Biochemist: The target is the bacterial endoribonuclease YoeB: MKVTFTRDGWADYTSWANERATLKRINRMIEEAVRDPAVGIGKPERLSHNLSGYWSRRITDEHRLVYRVRDEELVIVQARYHY

The starting antibody Fv, numbered sequentially along each chain, is: VH: EVQLVQSGAEVKKPGSSVKVSCKASGGIFSRLIFSWVRQAPGQGLEWMGVIWLRLEGADYAQKFQGRVTITADESTSTAYMELSSLRSEDTAVYYCARGNGFAIGDALHYWGQGTLVTVSS VL: NFMLTQPHSVSESPGKTVTISCTRSSGSIGSSYVQWYQQRPGSAPTTVIYRNSKRPSGVPDRFSGSIDSSSNSASLTISGLKTEDEADYYCQSRESGSLEPVFGGGTKLTVL

Structural biologist: All structures and effects here come from comparing computed models, not from measurements.

Biochemist: Suppose we introduce heavy-chain D59N with light-chain R51S and S98D. What happens to binding?

Structural biologist: Predicted binding drops sharply. In the parent, heavy-chain D59 hydrogen-bonds to target H49, and light-chain R51 forms a salt bridge with target E62. Losing those charges may matter, but the mutant cannot be placed reliably.

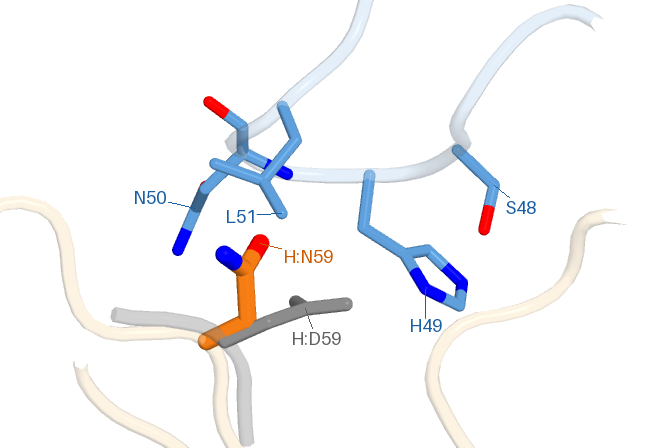
Heavy-chain D59N, overlaid on the parent's pose near target H49 and N50, with the old side chain gray, the new orange and the target blue. Throughout, dashed lines are the polar contacts of just the one model drawn; only those that persist from model to model count as bonds in the text.

Biochemist: Say whether heavy-chain I28W and L55Y with light-chain L99W raise binding.

Structural biologist: They don't; modelled binding is far lower. Both leucines originally rest against target L51, where bulky rings may not fit, though the new pose is uncertain.

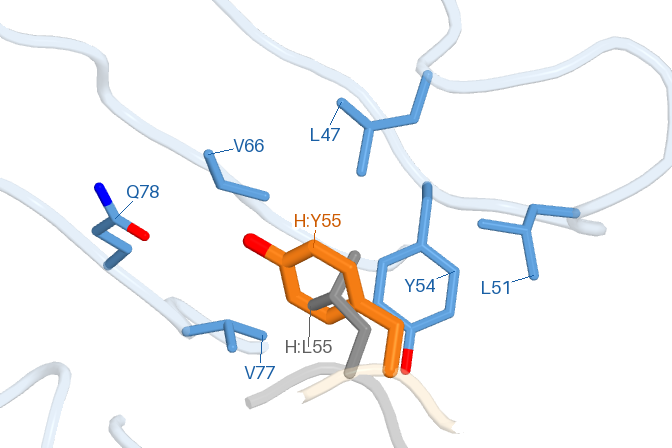
Heavy-chain L55Y near target L51, Y54 and V77.

Biochemist: Do heavy-chain R54N, A58H and F102S make a better or a worse binder?

Structural biologist: Neither; it is predicted to stay comparable, so the parent stands. Heavy-chain R54's salt bridge to target D12 goes, but heavy-chain R31 forms one instead. Heavy-chain S102 trades the ring's packing for a hydrogen bond to target H82's backbone. Gains may offset losses.

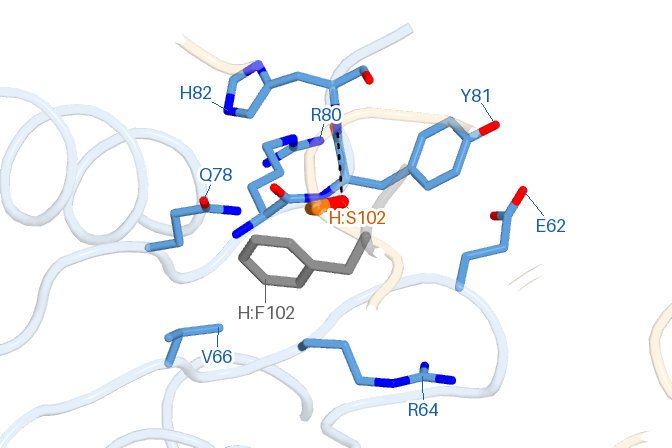
Heavy-chain F102S near target R64, V66, Q78 and H82.

Biochemist: Characterise the effect of light-chain Y33V, R51H and L99W.

Structural biologist: Unfavourable: computed binding suffers. The replacements remove the hydroxyl that bonds to target R58 and the arginine paired with target E62. Without a trustworthy pose, the cause stays open.

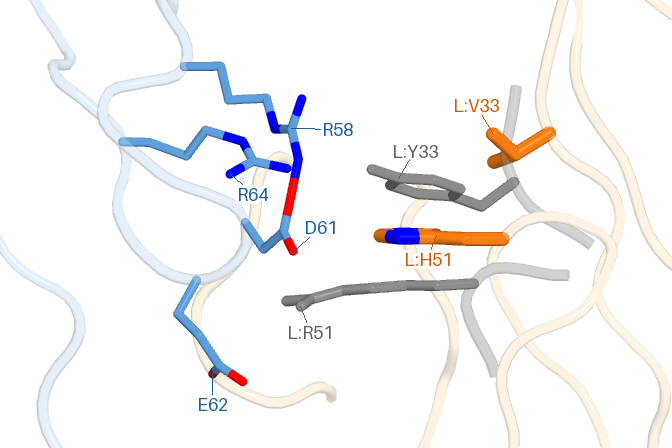
Light-chain R51H and Y33V near target R58, D61 and E62.

Biochemist: What happens with heavy-chain Y110W alone?

Structural biologist: Predicted binding stays put, and so does the parent. The tyrosine lies against target Y83 and hydrogen-bonds to it, while tryptophan makes no lasting contact, suggesting that this interaction contributes little.

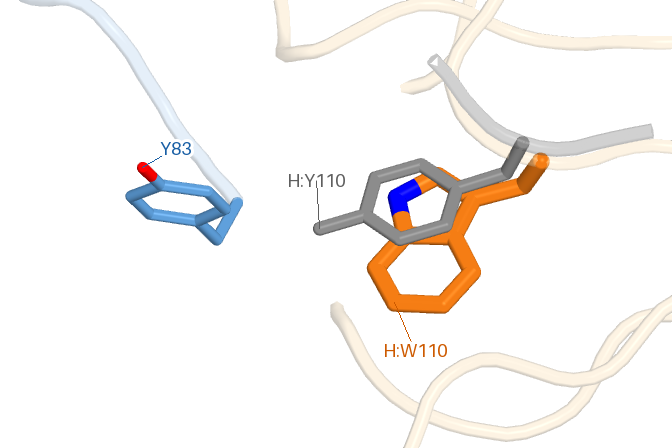
Heavy-chain Y110W near target Y83.

Biochemist: Do heavy-chain G57K and D59E with light-chain G97S raise binding?

Structural biologist: No, they are expected to lower it. In the parent, light-chain G97 bonds backbone to backbone with target S48, and heavy-chain D59 engages target H49. Larger side chains could disturb either, but the mutant's placement is unreliable.

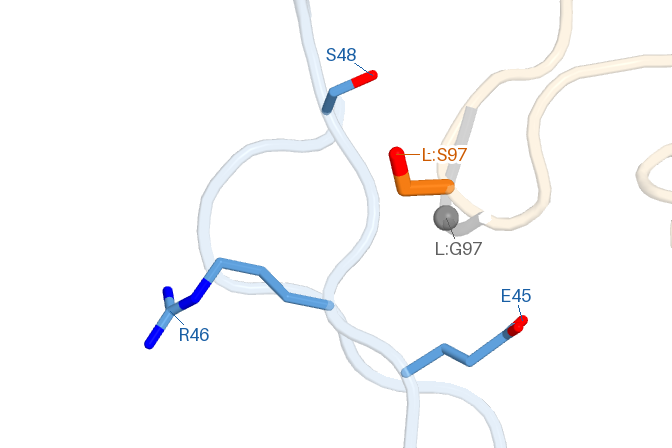
Light-chain G97S near target E45, R46 and S48.

Biochemist: Is the binder better or worse with heavy-chain R31Y and L55Y plus light-chain R94Y?

Structural biologist: Worse, by prediction. The parent's heavy-chain R31 hydrogen-bonds to target H82, and heavy-chain L55 nestles among target L51, Y54 and V77. No dependable structure shows which tyrosine, if any, fits poorly.

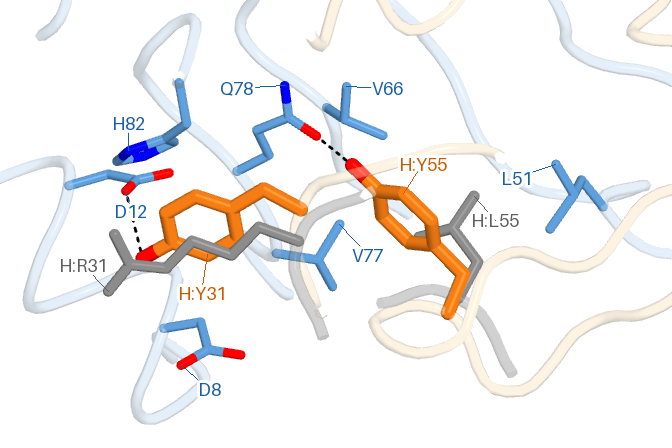
Heavy-chain L55Y and R31Y near target L51, V77 and H82.

Biochemist: How would you characterise heavy-chain R54Y?

Structural biologist: Neutral: modelled binding is about the same, and the parent remains. Tyrosine keeps contact with target D8 and the V77 backbone, and adds a hydrogen bond to target T6. Heavy-chain R31 again takes over the salt bridge to target D12, perhaps cushioning the loss.

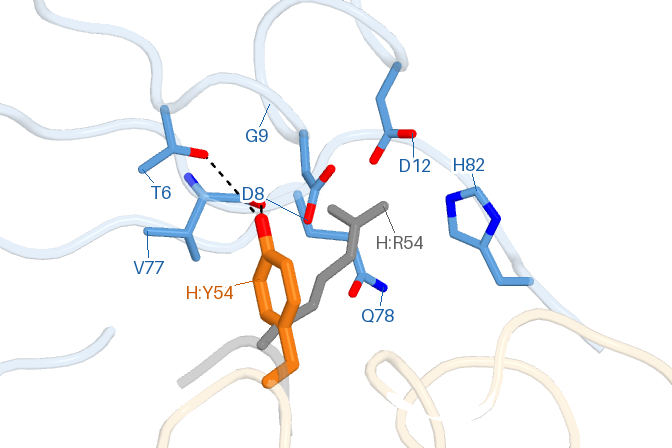
Heavy-chain R54Y near target T6, D8, D12 and V77.

Biochemist: Suppose we introduce heavy-chain F102N. What happens?

Structural biologist: Predicted binding increases, and this mutant becomes the parent. Phenylalanine leans on target R64, V66 and Q78. Asparagine instead fits against target Q78, Y81 and H82, hydrogen-bonding to Q78 and the backbones of R80 and H82. An amide can both donate and accept hydrogen bonds, which probably suits this exposed backbone, even though some bonds elsewhere are lost.

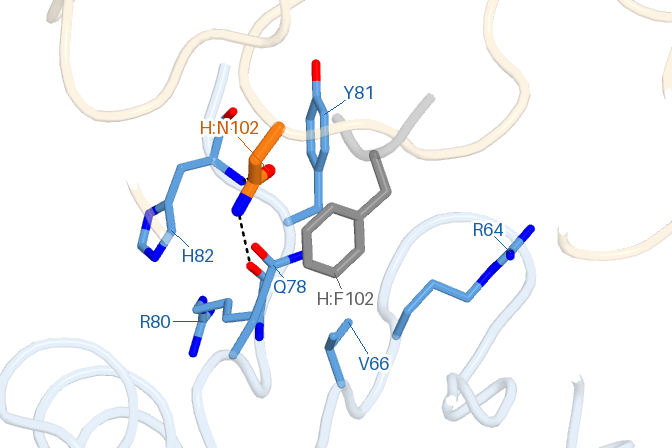
Heavy-chain F102N near target Q78, R80, Y81 and H82.

Biochemist: Say whether heavy-chain L55F and N102S with light-chain E100M raise binding.

Structural biologist: They don't; computed binding falls. Heavy-chain S102 keeps hydrogen bonds to target Q78 and H82, but loses asparagine's packing and its bond to target R80's backbone. That may outweigh heavy-chain F55's added contact with target L47, L51 and V66, although the replacements cannot be separated.

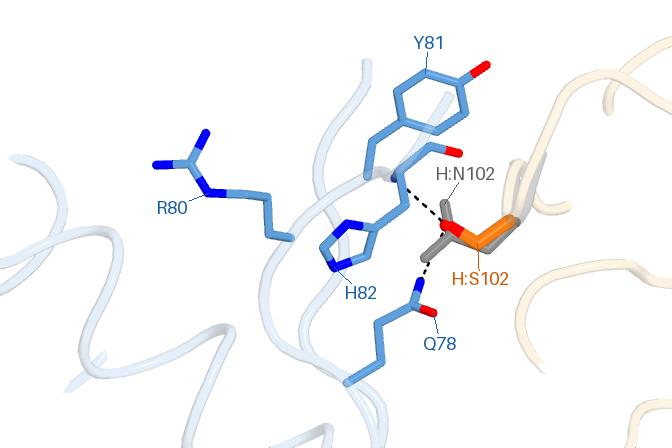
Heavy-chain N102S near target Q78, R80 and H82.

Biochemist: Does heavy-chain G105F with light-chain S32N and S96T give a better or a worse binder?

Structural biologist: A better one, as modelled, and it is the new parent. Where glycine has no stable contact, heavy-chain F105 lies against target E45, L47 and R64. Light-chain T96 swaps a hydrogen bond to target E45 for packing, light-chain R94 gains a salt bridge to that glutamate, and light-chain N32 stays disengaged. Filling empty space plausibly helps, but the ring is not tested alone.

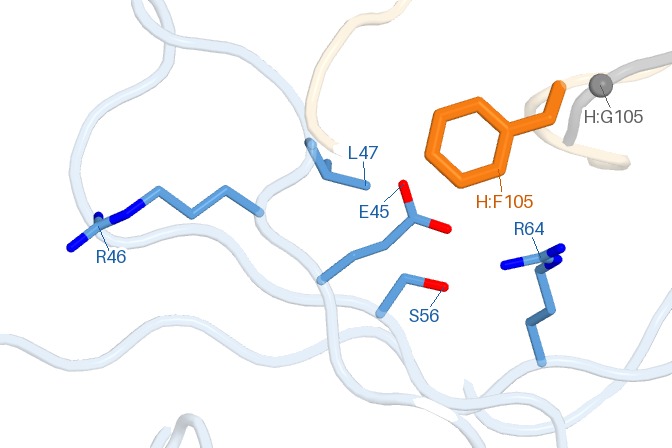
Heavy-chain G105F near target E45, L47 and R64.

Biochemist: Characterise heavy-chain D59F and G101R with light-chain R51E.

Structural biologist: Very unfavourable: predicted binding suffers badly. In this parent, heavy-chain D59 hydrogen-bonds to target S48 and N50, which a phenyl ring cannot do. Heavy-chain R101 might crowd target Y81 to Y83, and light-chain E51 might repel target D61 and E62. These are inferences, since no reliable pose emerges.

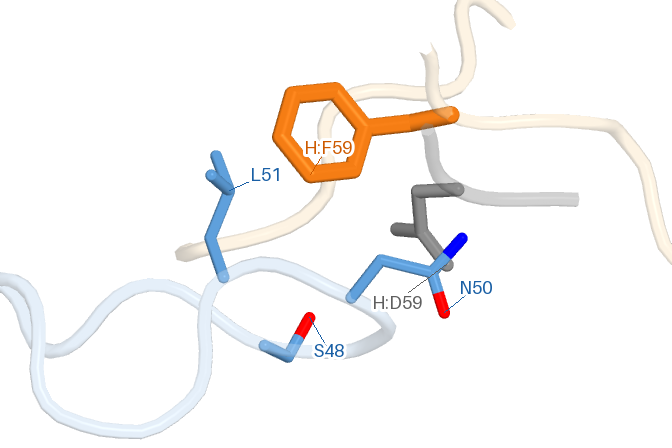
Heavy-chain D59F near target S48, N50 and L51.

Biochemist: What happens if we introduce light-chain G97Y?

Structural biologist: Expected binding decreases steeply. Glycine's backbone hydrogen bond to target E45 gives way to tyrosine packing against target E45 and R46. The loop may need glycine's small size or flexibility to present its backbone.

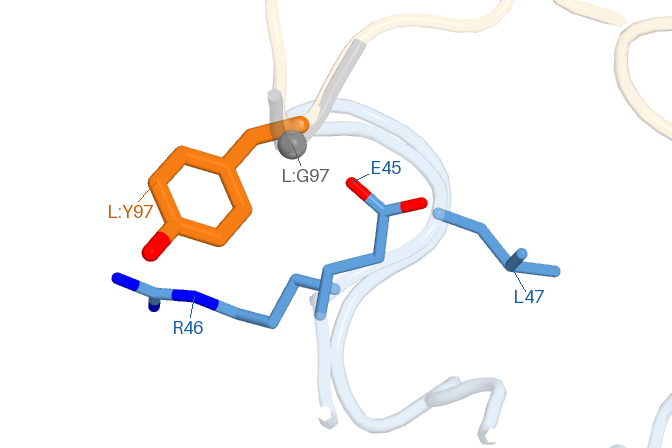
Light-chain G97Y near target E45, R46 and L47.

Biochemist: Does heavy-chain W52G raise binding?

Structural biologist: No, it lowers predicted binding. Tryptophan covers target L47 and V66, while glycine offers no side chain for that hydrophobic patch. Heavy-chain N102 also loses its hydrogen bond to target Q78. A new salt bridge between heavy-chain E56 and target R68 apparently cannot compensate.

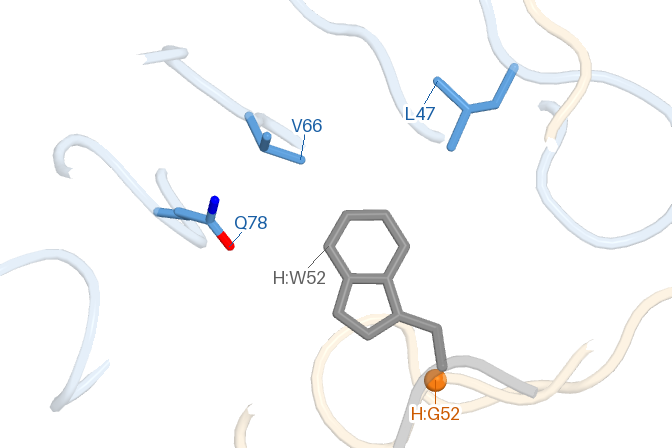
Heavy-chain W52G near target L47 and V66.

Biochemist: Do heavy-chain W52L and I104L with light-chain R51Q make the binder better or worse?

Structural biologist: Better, by prediction, so they carry forward. Heavy-chain L52 only grazes target L51, but heavy-chain L104 reaches target L47 while keeping contact with R64, and light-chain L99 also settles against target L47. Those leucines may cover for the tryptophan. Light-chain Q51 gives up only faint contacts with target D61 and E62. No single replacement can claim the gain.

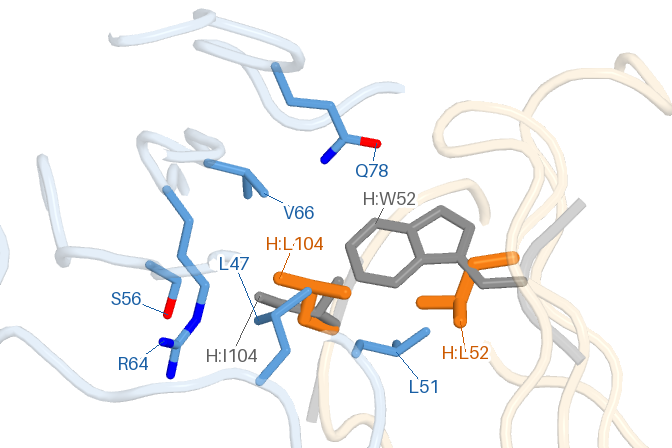
Heavy-chain I104L and W52L near target L47, L51 and R64.

Biochemist: Which design ranks best overall?

Structural biologist: That one, predicted to bind far better than the start. It carries heavy-chain W52L, F102N, I104L and G105F, and light-chain S32N, R51Q and S96T: VH: EVQLVQSGAEVKKPGSSVKVSCKASGGIFSRLIFSWVRQAPGQGLEWMGVILLRLEGADYAQKFQGRVTITADESTSTAYMELSSLRSEDTAVYYCARGNGNALFDALHYWGQGTLVTVSS VL: NFMLTQPHSVSESPGKTVTISCTRSSGSIGSNYVQWYQQRPGSAPTTVIYQNSKRPSGVPDRFSGSIDSSSNSASLTISGLKTEDEADYYCQSRETGSLEPVFGGGTKLTVL

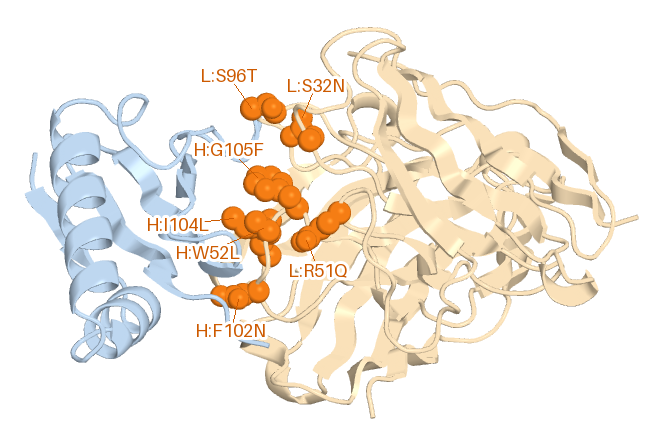
The final complex, with the target pale blue, the binder pale orange and side chains that differ from the start as orange spheres.

Biochemist: What does this target want from a binder?

Structural biologist: The predictions favour asparagine at heavy-chain 102 to bond with the backbone of target R80 and H82, and glycine at light-chain 97 beside target E45. They also favour hydrophobic cover around target L47 and R64, with leucine at heavy-chain 104 and light-chain 99 and phenylalanine at heavy-chain 105, though that evidence comes from combined replacements.

With the same caveat, they favour keeping heavy-chain L55 against target Y54 and V77, and heavy-chain D59 bonding to target S48 and N50. Heavy-chain 54 and 110 look more tolerant. They disfavour bulk at light-chain 97 and stripping heavy-chain 52 to glycine, and every mutant with an aromatic ring at heavy-chain 55 or light-chain 99 ranks below its parent.